Side-chain swaps in an antibody Fv against a VHS domain-containing protein

The target is a VHS domain-containing protein from Flavobacteriia.

Target sequence: MNIELIKTELAQRVEQLVITRQNSKKATMKVVHKVKSWSDKVAETEDLIHKVYHTLHEVLQQNGIHFKNEIEKEGFVSFMEPTVNDLVIKNMAD

Starting Fv, numbered sequentially along each chain: VH: QVQLQQSGPRLVRPSQTLSLTCAISGDSVSNTETAWSWIRQSPSRGLEWLGRTLLLNGWKNYYAVSVKSRITVNPDTSRNQFTLQLNSVTPEDTALYYCARRDLDGPISRVFDYWGQGTLVTVSS VL: QSALTQPASVSGSPGQSITISCTGTSSNIGGYNYVSWYQQHPDKAPKVLLYDVSKRPSGVSSRFSGSKSGNTASLTISGLQAEDQADYHCSSYLFTGPFVFGGGTKLTVL

Predicted starting complex, target first:
Amino acid sequence: MNIELIKTELAQRVEQLVITRQNSKKATMKVVHKVKSWSDKVAETEDLIHKVYHTLHEVLQQNGIHFKNEIEKEGFVSFMEPTVNDLVIKNMAD
Amino acid sequence: QVQLQQSGPRLVRPSQTLSLTCAISGDSVSNTETAWSWIRQSPSRGLEWLGRTLLLNGWKNYYAVSVKSRITVNPDTSRNQFTLQLNSVTPEDTALYYCARRDLDGPISRVFDYWGQGTLVTVSS
Amino acid sequence: QSALTQPASVSGSPGQSITISCTGTSSNIGGYNYVSWYQQHPDKAPKVLLYDVSKRPSGVSSRFSGSKSGNTASLTISGLQAEDQADYHCSSYLFTGPFVFGGGTKLTVL
């Protein structure tokens, strides 16, 4: 498993995912002006976390990476948690 | 044979902490090939996964977004059990609560193979 | 407001086939082949019927079959029997470990 290639592909796809979300929000929000509450920001952050993990799953599948069992998968997910959190922070802050 | 025996109070007042215990026989809470979960069921929401603990180079917890700010799942290796603690309950937390096991190394590792008997918890004044 | 949408009830006569749908999104049903079905009789915990879309655990009748197309999974019960009267729940296991469930379907055998 080439972990740096997976991280690079994940970062590229997360950036594109965020661009697509922003374009969809612009099309919807042209009618509504709202200041986001703190609870709305929390919900958006958790939604993005979920989507980043889903994107990671897709990257693994497209690279033919399969886990022997759920134990190996949970180990990999735990290992990737800092990378996912960093990607979420980078893509929410801007 | 694995058995999960639940215990805990059936009535909890709003704003209090709901605490339930799941005692394990036929397996160990520290089995590194298992995950230990809490699931609840209500007429309005159906089944709802709340979270789990597992032993993977230390205890690792993962919780549903809907309860994440209020929930704790704790293993107790000395008593071979695990607990649910849900803080600041409201009537929306009224449900039938289950503990459940997932075998991480088996072919059916993405389902819950053993369940407790269920504990109906009512949150009411 | 379940993450997955199931019909509230379905009914059938003994010997018929019935199908229960479970609709989600590309982030759950559509994105993973980790769909499971549980049968629940009154006052009992749920019991696994199917996992990984269409696989049966040992001891589950071949009358129970599953499929998935796009964001919708389906449970089919053929040769309907009186003991099939129960609640049926679909679930999707997400890559990071959360499970999402449907609201449940009550099957009545007439």

Every structure and outcome here is a computed prediction, and none has been measured in a laboratory.

The first variant puts glycine in place of light-chain Tyr93, which lies against target Glu70 and hydrogen-bonds to it and to Lys73. Once this swap is made, the predicted interaction is severely undermined. The Fv has no reliable placement on the target, probably because glycine supplies neither the ring nor the hydroxyl. The starting design remains the parent sequence, which is replaced only when a variant improves on it.

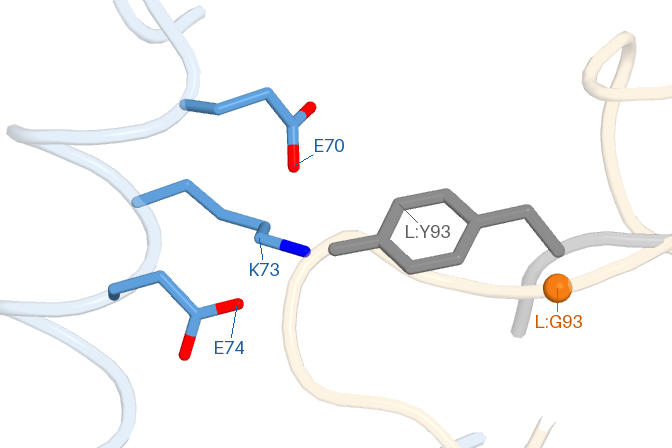
Glycine (orange) in place of light-chain Tyr93 (gray), overlaid on the parent's pose, with target Glu70, Lys73 and Glu74 (blue). Here and below, any dashes link polar atoms that lie close in one sampled model; a bond that most other predictions lack is treated as absent in the text.

The next variant has threonine in place of light-chain Gly31, which only grazes target His54 and His57. In terms of predicted binding, this is a step backward. Threonine does rest against His54, but its branched side chain may restrict a loop conformation that glycine adopts easily.

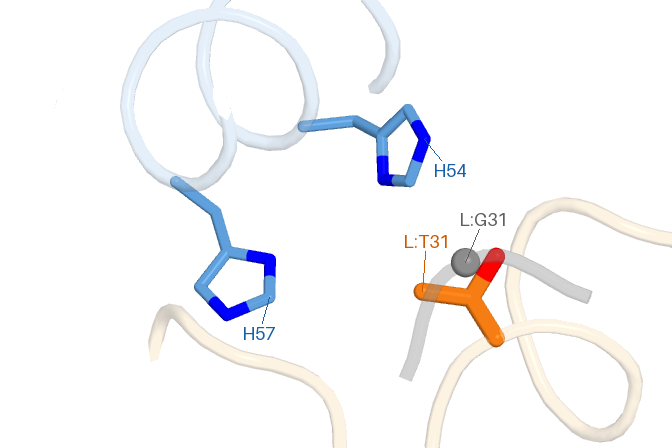
Threonine in place of light-chain Gly31, with target His54 and His57.

Three swaps now come together: isoleucine in place of heavy-chain Asp105, lysine in place of heavy-chain Ser109, and leucine in place of light-chain Tyr32. On the target, the aspartate hydrogen-bonds to Asn69, the serine touches Glu70, and the tyrosine lies against His54 and His57, hydrogen-bonding to the former. Modeling suggests that the combination greatly loosens binding. No dependable binding geometry emerges, and the damage cannot be assigned to any one swap.

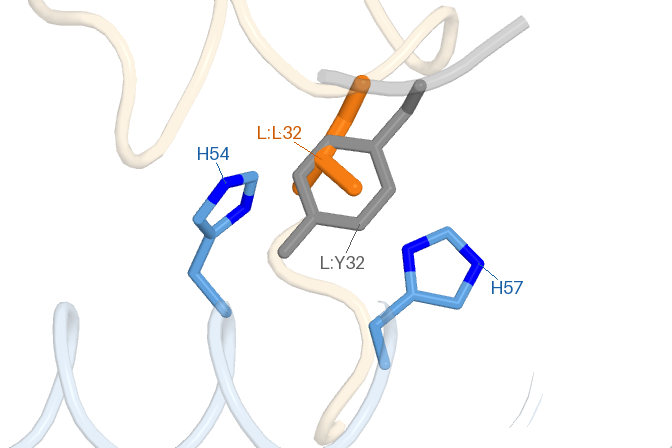
Leucine in place of light-chain Tyr32, with target His54 and His57.

Another variant carries threonine in place of heavy-chain Arg110, which rests against target Glu70 and forms a salt bridge with it. With this swap, the predicted interaction is weakened. Threonine scarcely reaches Glu70, and the lost charge pair probably outweighs a new contact between heavy-chain Leu56 and target Gly75.

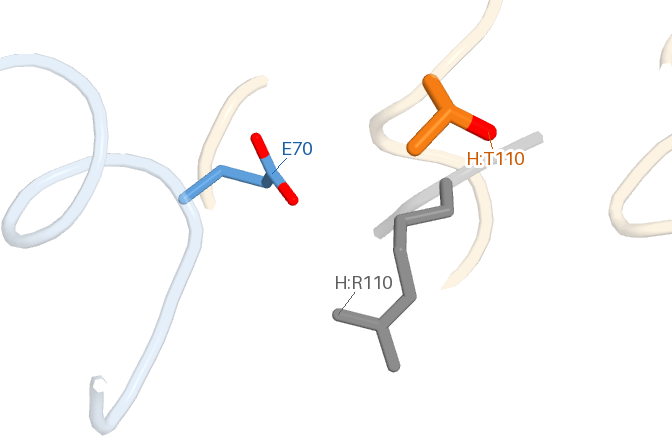
Threonine in place of heavy-chain Arg110, with target Glu70.

Next come lysine in place of heavy-chain Arg52, and asparagine in place of both heavy-chain Leu54 and light-chain Tyr32. Arg52 forms a salt bridge with target Glu74, Leu54 touches the same glutamate, and Tyr32 covers target His54 and His57. For predicted binding, the set is a step back from the parent sequence. The Fv's position becomes uncertain, so contacts cannot show which swap is responsible.

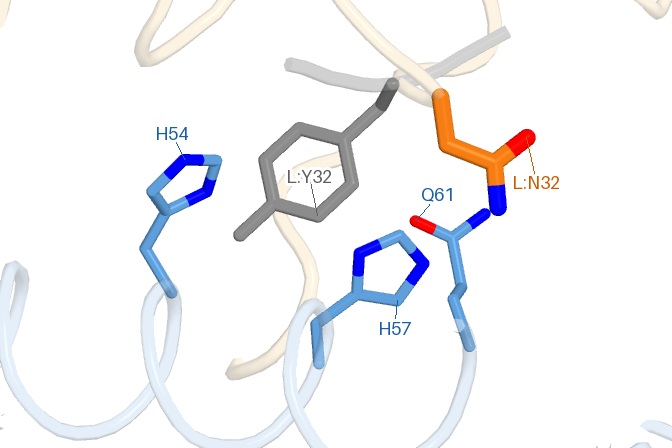
Asparagine in place of light-chain Tyr32, overlaid on the parent's pose, with target His54, His57 and Gln61.

The following variant puts isoleucine in place of light-chain Pro98, a CDR-L3 residue with no consistent target contact. The modeled complex suggests that this tightens binding. Isoleucine reaches target His50 and Tyr53, whose rings plausibly suit its nonpolar surface. Removing proline may also let the Fv settle differently: heavy-chain Tyr62 and Val65 gain contacts with target Glu81 and Thr45, while CDR-H3 loses hydrogen bonds to target Asn69 and Glu70. This variant becomes the parent sequence.

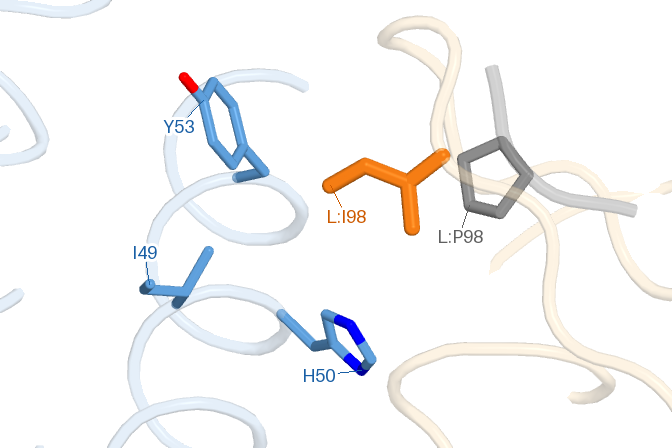
Isoleucine in place of light-chain Pro98, with target Ile49, His50 and Tyr53.

Onto this parent go glutamate in place of heavy-chain Ile108, aspartate in place of light-chain Asn28, and serine in place of light-chain Gly31. Ile108 and Asn28 make no lasting target contact, and Gly31 brushes target His54 and His57. Once these swaps are made, the predicted interaction is badly undermined. Serine hydrogen-bonds to His54, and neither acid engages the target, so the contacts do not explain the loss. Disturbed loop conformations are one possibility.

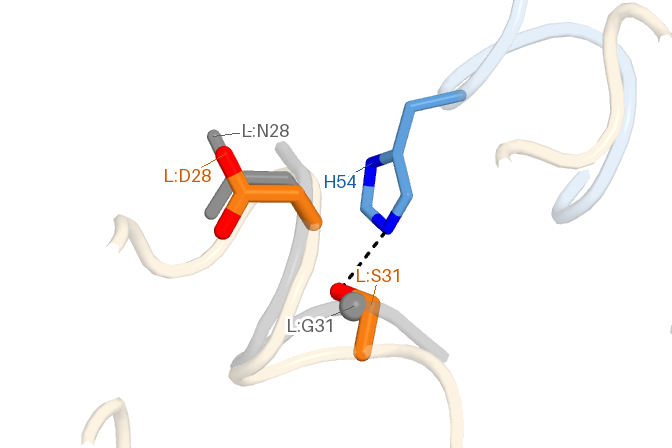
Serine and aspartate in place of light-chain Gly31 and Asn28, with target His54.

In CDR-H2, methionine is tried in place of heavy-chain Leu56, which touches target Gly75. In terms of predicted binding, this is neither a gain nor a loss. The longer side chain also reaches target Ile71 and Glu74, but the cost of ordering it may cancel the benefit. Leucine stays.

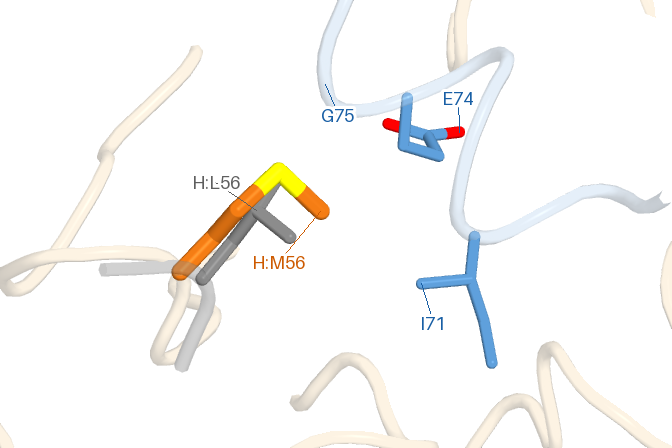
Methionine in place of heavy-chain Leu56, with target Ile71, Glu74 and Gly75.

The next variant has asparagine in place of light-chain Thr96, which sits against target Tyr53 and Val77. The modeled complex points to tighter binding. Asparagine keeps only the Tyr53 contact, and light-chain Ile98 leaves that ring, but light-chain Tyr93 picks up hydrogen bonds to target Lys73 and Glu74. The benefit may therefore be indirect, arising from how CDR-L3 sits. The swap is carried forward.

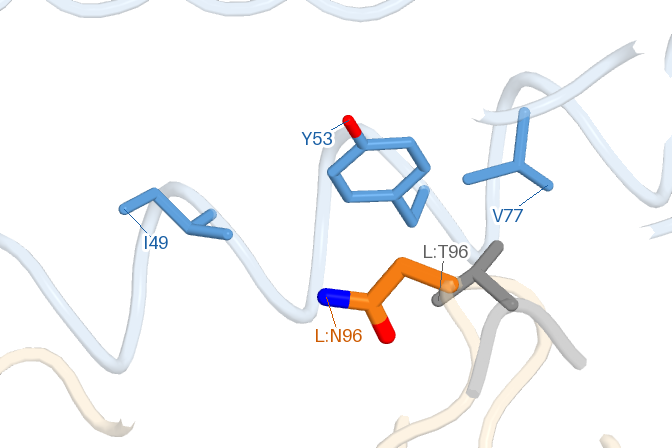
Asparagine in place of light-chain Thr96, with target Ile49, Tyr53 and Val77.

A further variant combines alanine in place of heavy-chain Asp105, leucine in place of heavy-chain Phe112, and aspartate in place of light-chain Asn33. Asp105 by now only skims target Asn69 and Ile71, and the other two have no regular target contact. With these swaps made, the predicted interaction is strengthened. The new residues hardly meet the target, but heavy-chain Leu54 and Leu104 close onto target Glu74, while heavy-chain Arg102 approaches the like-charged target Lys73. Removing a negative charge near the target's glutamates may help, although no swap is tested alone. All three enter the parent sequence.

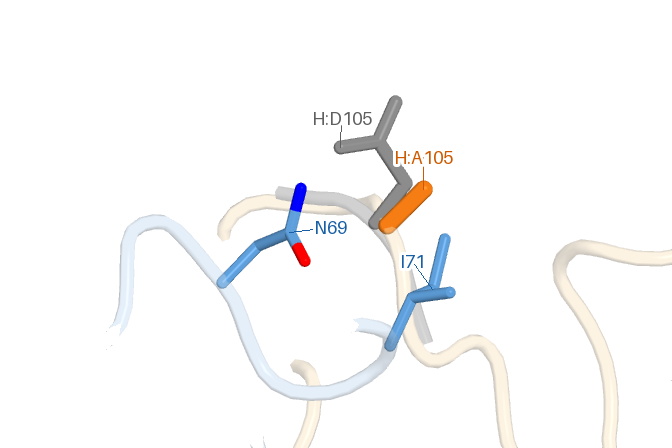
Alanine in place of heavy-chain Asp105, with target Asn69 and Ile71.

Tyrosine is then tried in place of heavy-chain Lys60, which just reaches target Ser78. Predicted binding is neither better nor worse than that of the parent sequence. The ring makes fuller contact with Ser78, but a small polar residue probably offers it little to bury. Lysine is retained.

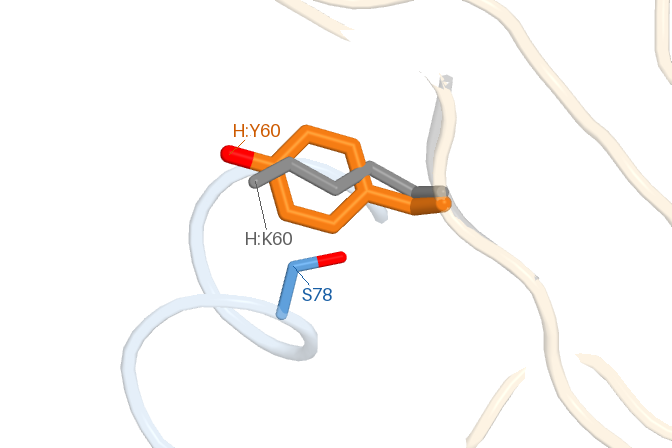
Tyrosine in place of heavy-chain Lys60, with target Ser78.

Another variant restores threonine in place of light-chain Asn96, which lies against target Tyr53. The modeled complex suggests that this loosens binding. Threonine still touches Tyr53, but heavy-chain Leu104 leaves target Glu74, and light-chain Ser27 leaves target His50 and Lys51. Again, this position seems to act through contacts elsewhere.

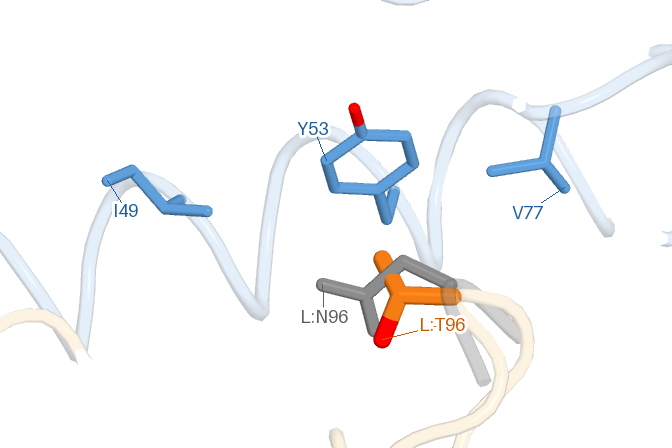
Threonine in place of light-chain Asn96, with target Ile49, Tyr53 and Val77.

Threonine in place of light-chain Asn96 is next joined by lysine in place of light-chain Tyr93 and asparagine in place of heavy-chain Leu55. Asn96 touches target Tyr53, Tyr93 hydrogen-bonds to target Glu70, Lys73 and Glu74, and Leu55 has no stable target partner. Once the swaps are made, the predicted interaction is undermined. The new lysine forms a salt bridge with Glu70 but sits close to Lys73, where repulsion may offset it. Since the threonine is unfavorable by itself, the lysine's share is uncertain.

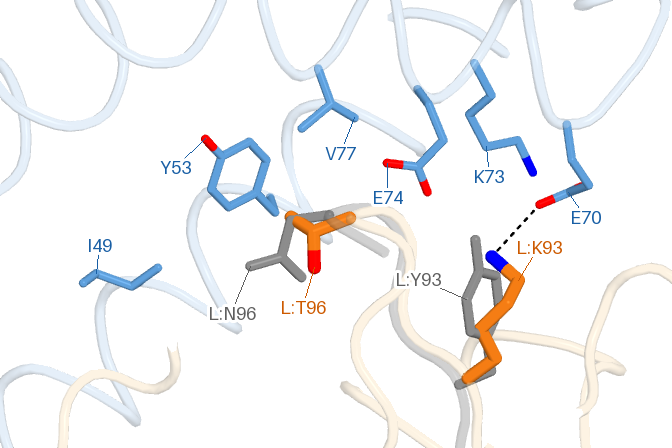
Lysine and threonine in place of light-chain Tyr93 and Asn96, with target Tyr53, Glu70, Lys73, Glu74 and Val77.

The next variant puts isoleucine in place of heavy-chain Leu56, which now rests on target Glu74. In predicted binding, it is level with the parent sequence. Isoleucine keeps that contact and adds target Gly75, suggesting that side-chain shape matters little here. The swap is not kept.

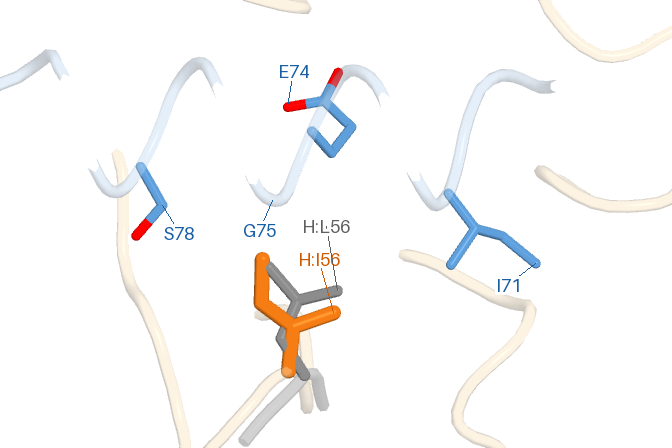
Isoleucine in place of heavy-chain Leu56, with target Ile71, Glu74, Gly75 and Ser78.

Tyrosine is tried in place of light-chain Phe95, which nestles among target Tyr53, Leu56, His57, Leu60, Phe67, Lys73 and Val77, its backbone hydrogen-bonded to Lys73. The modeled complex suggests essentially unchanged binding. Tyrosine keeps all these contacts except Phe67, so the largely nonpolar pocket appears to tolerate a hydroxyl without rewarding it. Phenylalanine stays.

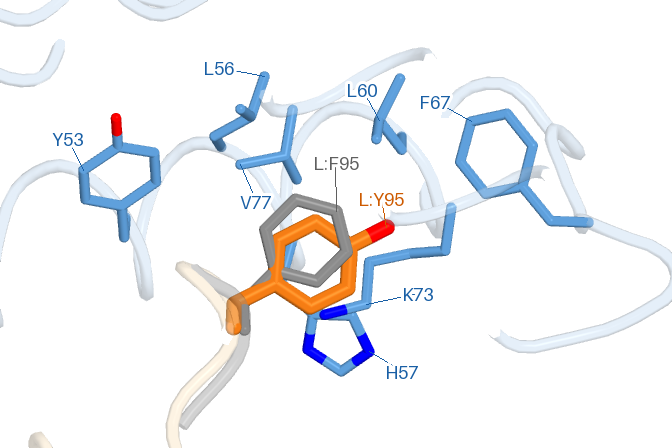
Tyrosine in place of light-chain Phe95, with target Tyr53, Leu56, His57, Leu60, Phe67, Lys73 and Val77.

In the same pocket, another variant has leucine in place of light-chain Phe95. With this swap, the predicted interaction is roughly preserved. Leucine no longer reaches target Leu60, Phe67 or Val77, but it keeps the other contacts and the backbone hydrogen bond, which may be enough. A new hydrogen bond from light-chain Tyr32 to the backbone of target His54 may also compensate. The parent sequence is unchanged.

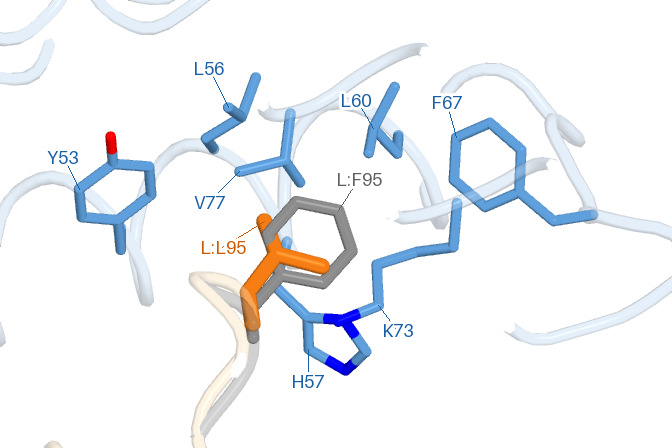
Leucine in place of light-chain Phe95, with target Tyr53, Leu56, His57, Leu60, Phe67, Lys73 and Val77.

One position along, proline goes in place of light-chain Asn96, which touches target Tyr53. In terms of predicted binding, this is a step backward. Proline holds that contact, but target Glu74 loses its hydrogen bond with light-chain Tyr93 and its contact with heavy-chain Leu104. Proline's constrained backbone may alter how the loop sits.

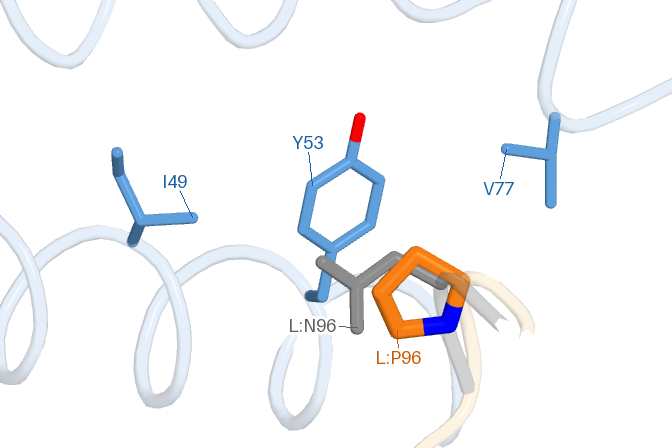
Proline in place of light-chain Asn96, with target Ile49, Tyr53 and Val77.

The best design overall carries heavy-chain Ala105 and Leu112 with light-chain Asp33, Asn96 and Ile98. Its interface is modeled with confidence, and its predicted binding is far better than that of the starting Fv.

Final sequence: VH: QVQLQQSGPRLVRPSQTLSLTCAISGDSVSNTETAWSWIRQSPSRGLEWLGRTLLLNGWKNYYAVSVKSRITVNPDTSRNQFTLQLNSVTPEDTALYYCARRDLAGPISRVLDYWGQGTLVTVSS VL: QSALTQPASVSGSPGQSITISCTGTSSNIGGYDYVSWYQQHPDKAPKVLLYDVSKRPSGVSSRFSGSKSGNTASLTISGLQAEDQADYHCSSYLFNGIFVFGGGTKLTVL

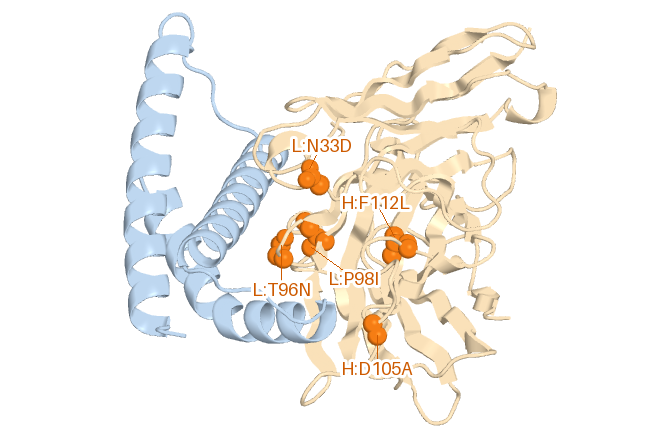
The final complex, with the target pale blue, the Fv pale orange, and side chains that differ from the start as orange spheres.

The predictions favor a binder that meets target Glu70 and Glu74 with arginines, at heavy-chain positions 52, 102 and 110, flanked by leucines at 54 and 104. Of these, only Arg110 is tested alone. Light-chain position 93 favors tyrosine, which can hydrogen-bond to both glutamates and to target Lys73 without adding charge.

On the target helix bearing His50, Tyr53, His54 and His57, the predictions favor light-chain isoleucine at 98, asparagine at 96, glycine at 31 and possibly tyrosine at 32, which is changed only in combinations. The adjoining pocket accepts phenylalanine, tyrosine or leucine from light-chain position 95. The swaps to avoid are those that strip away light-chain Tyr93 or heavy-chain Arg110, enlarge light-chain Gly31, or put threonine or proline at light-chain position 96. Extra contact from heavy-chain positions 56 and 60 brings no predicted gain.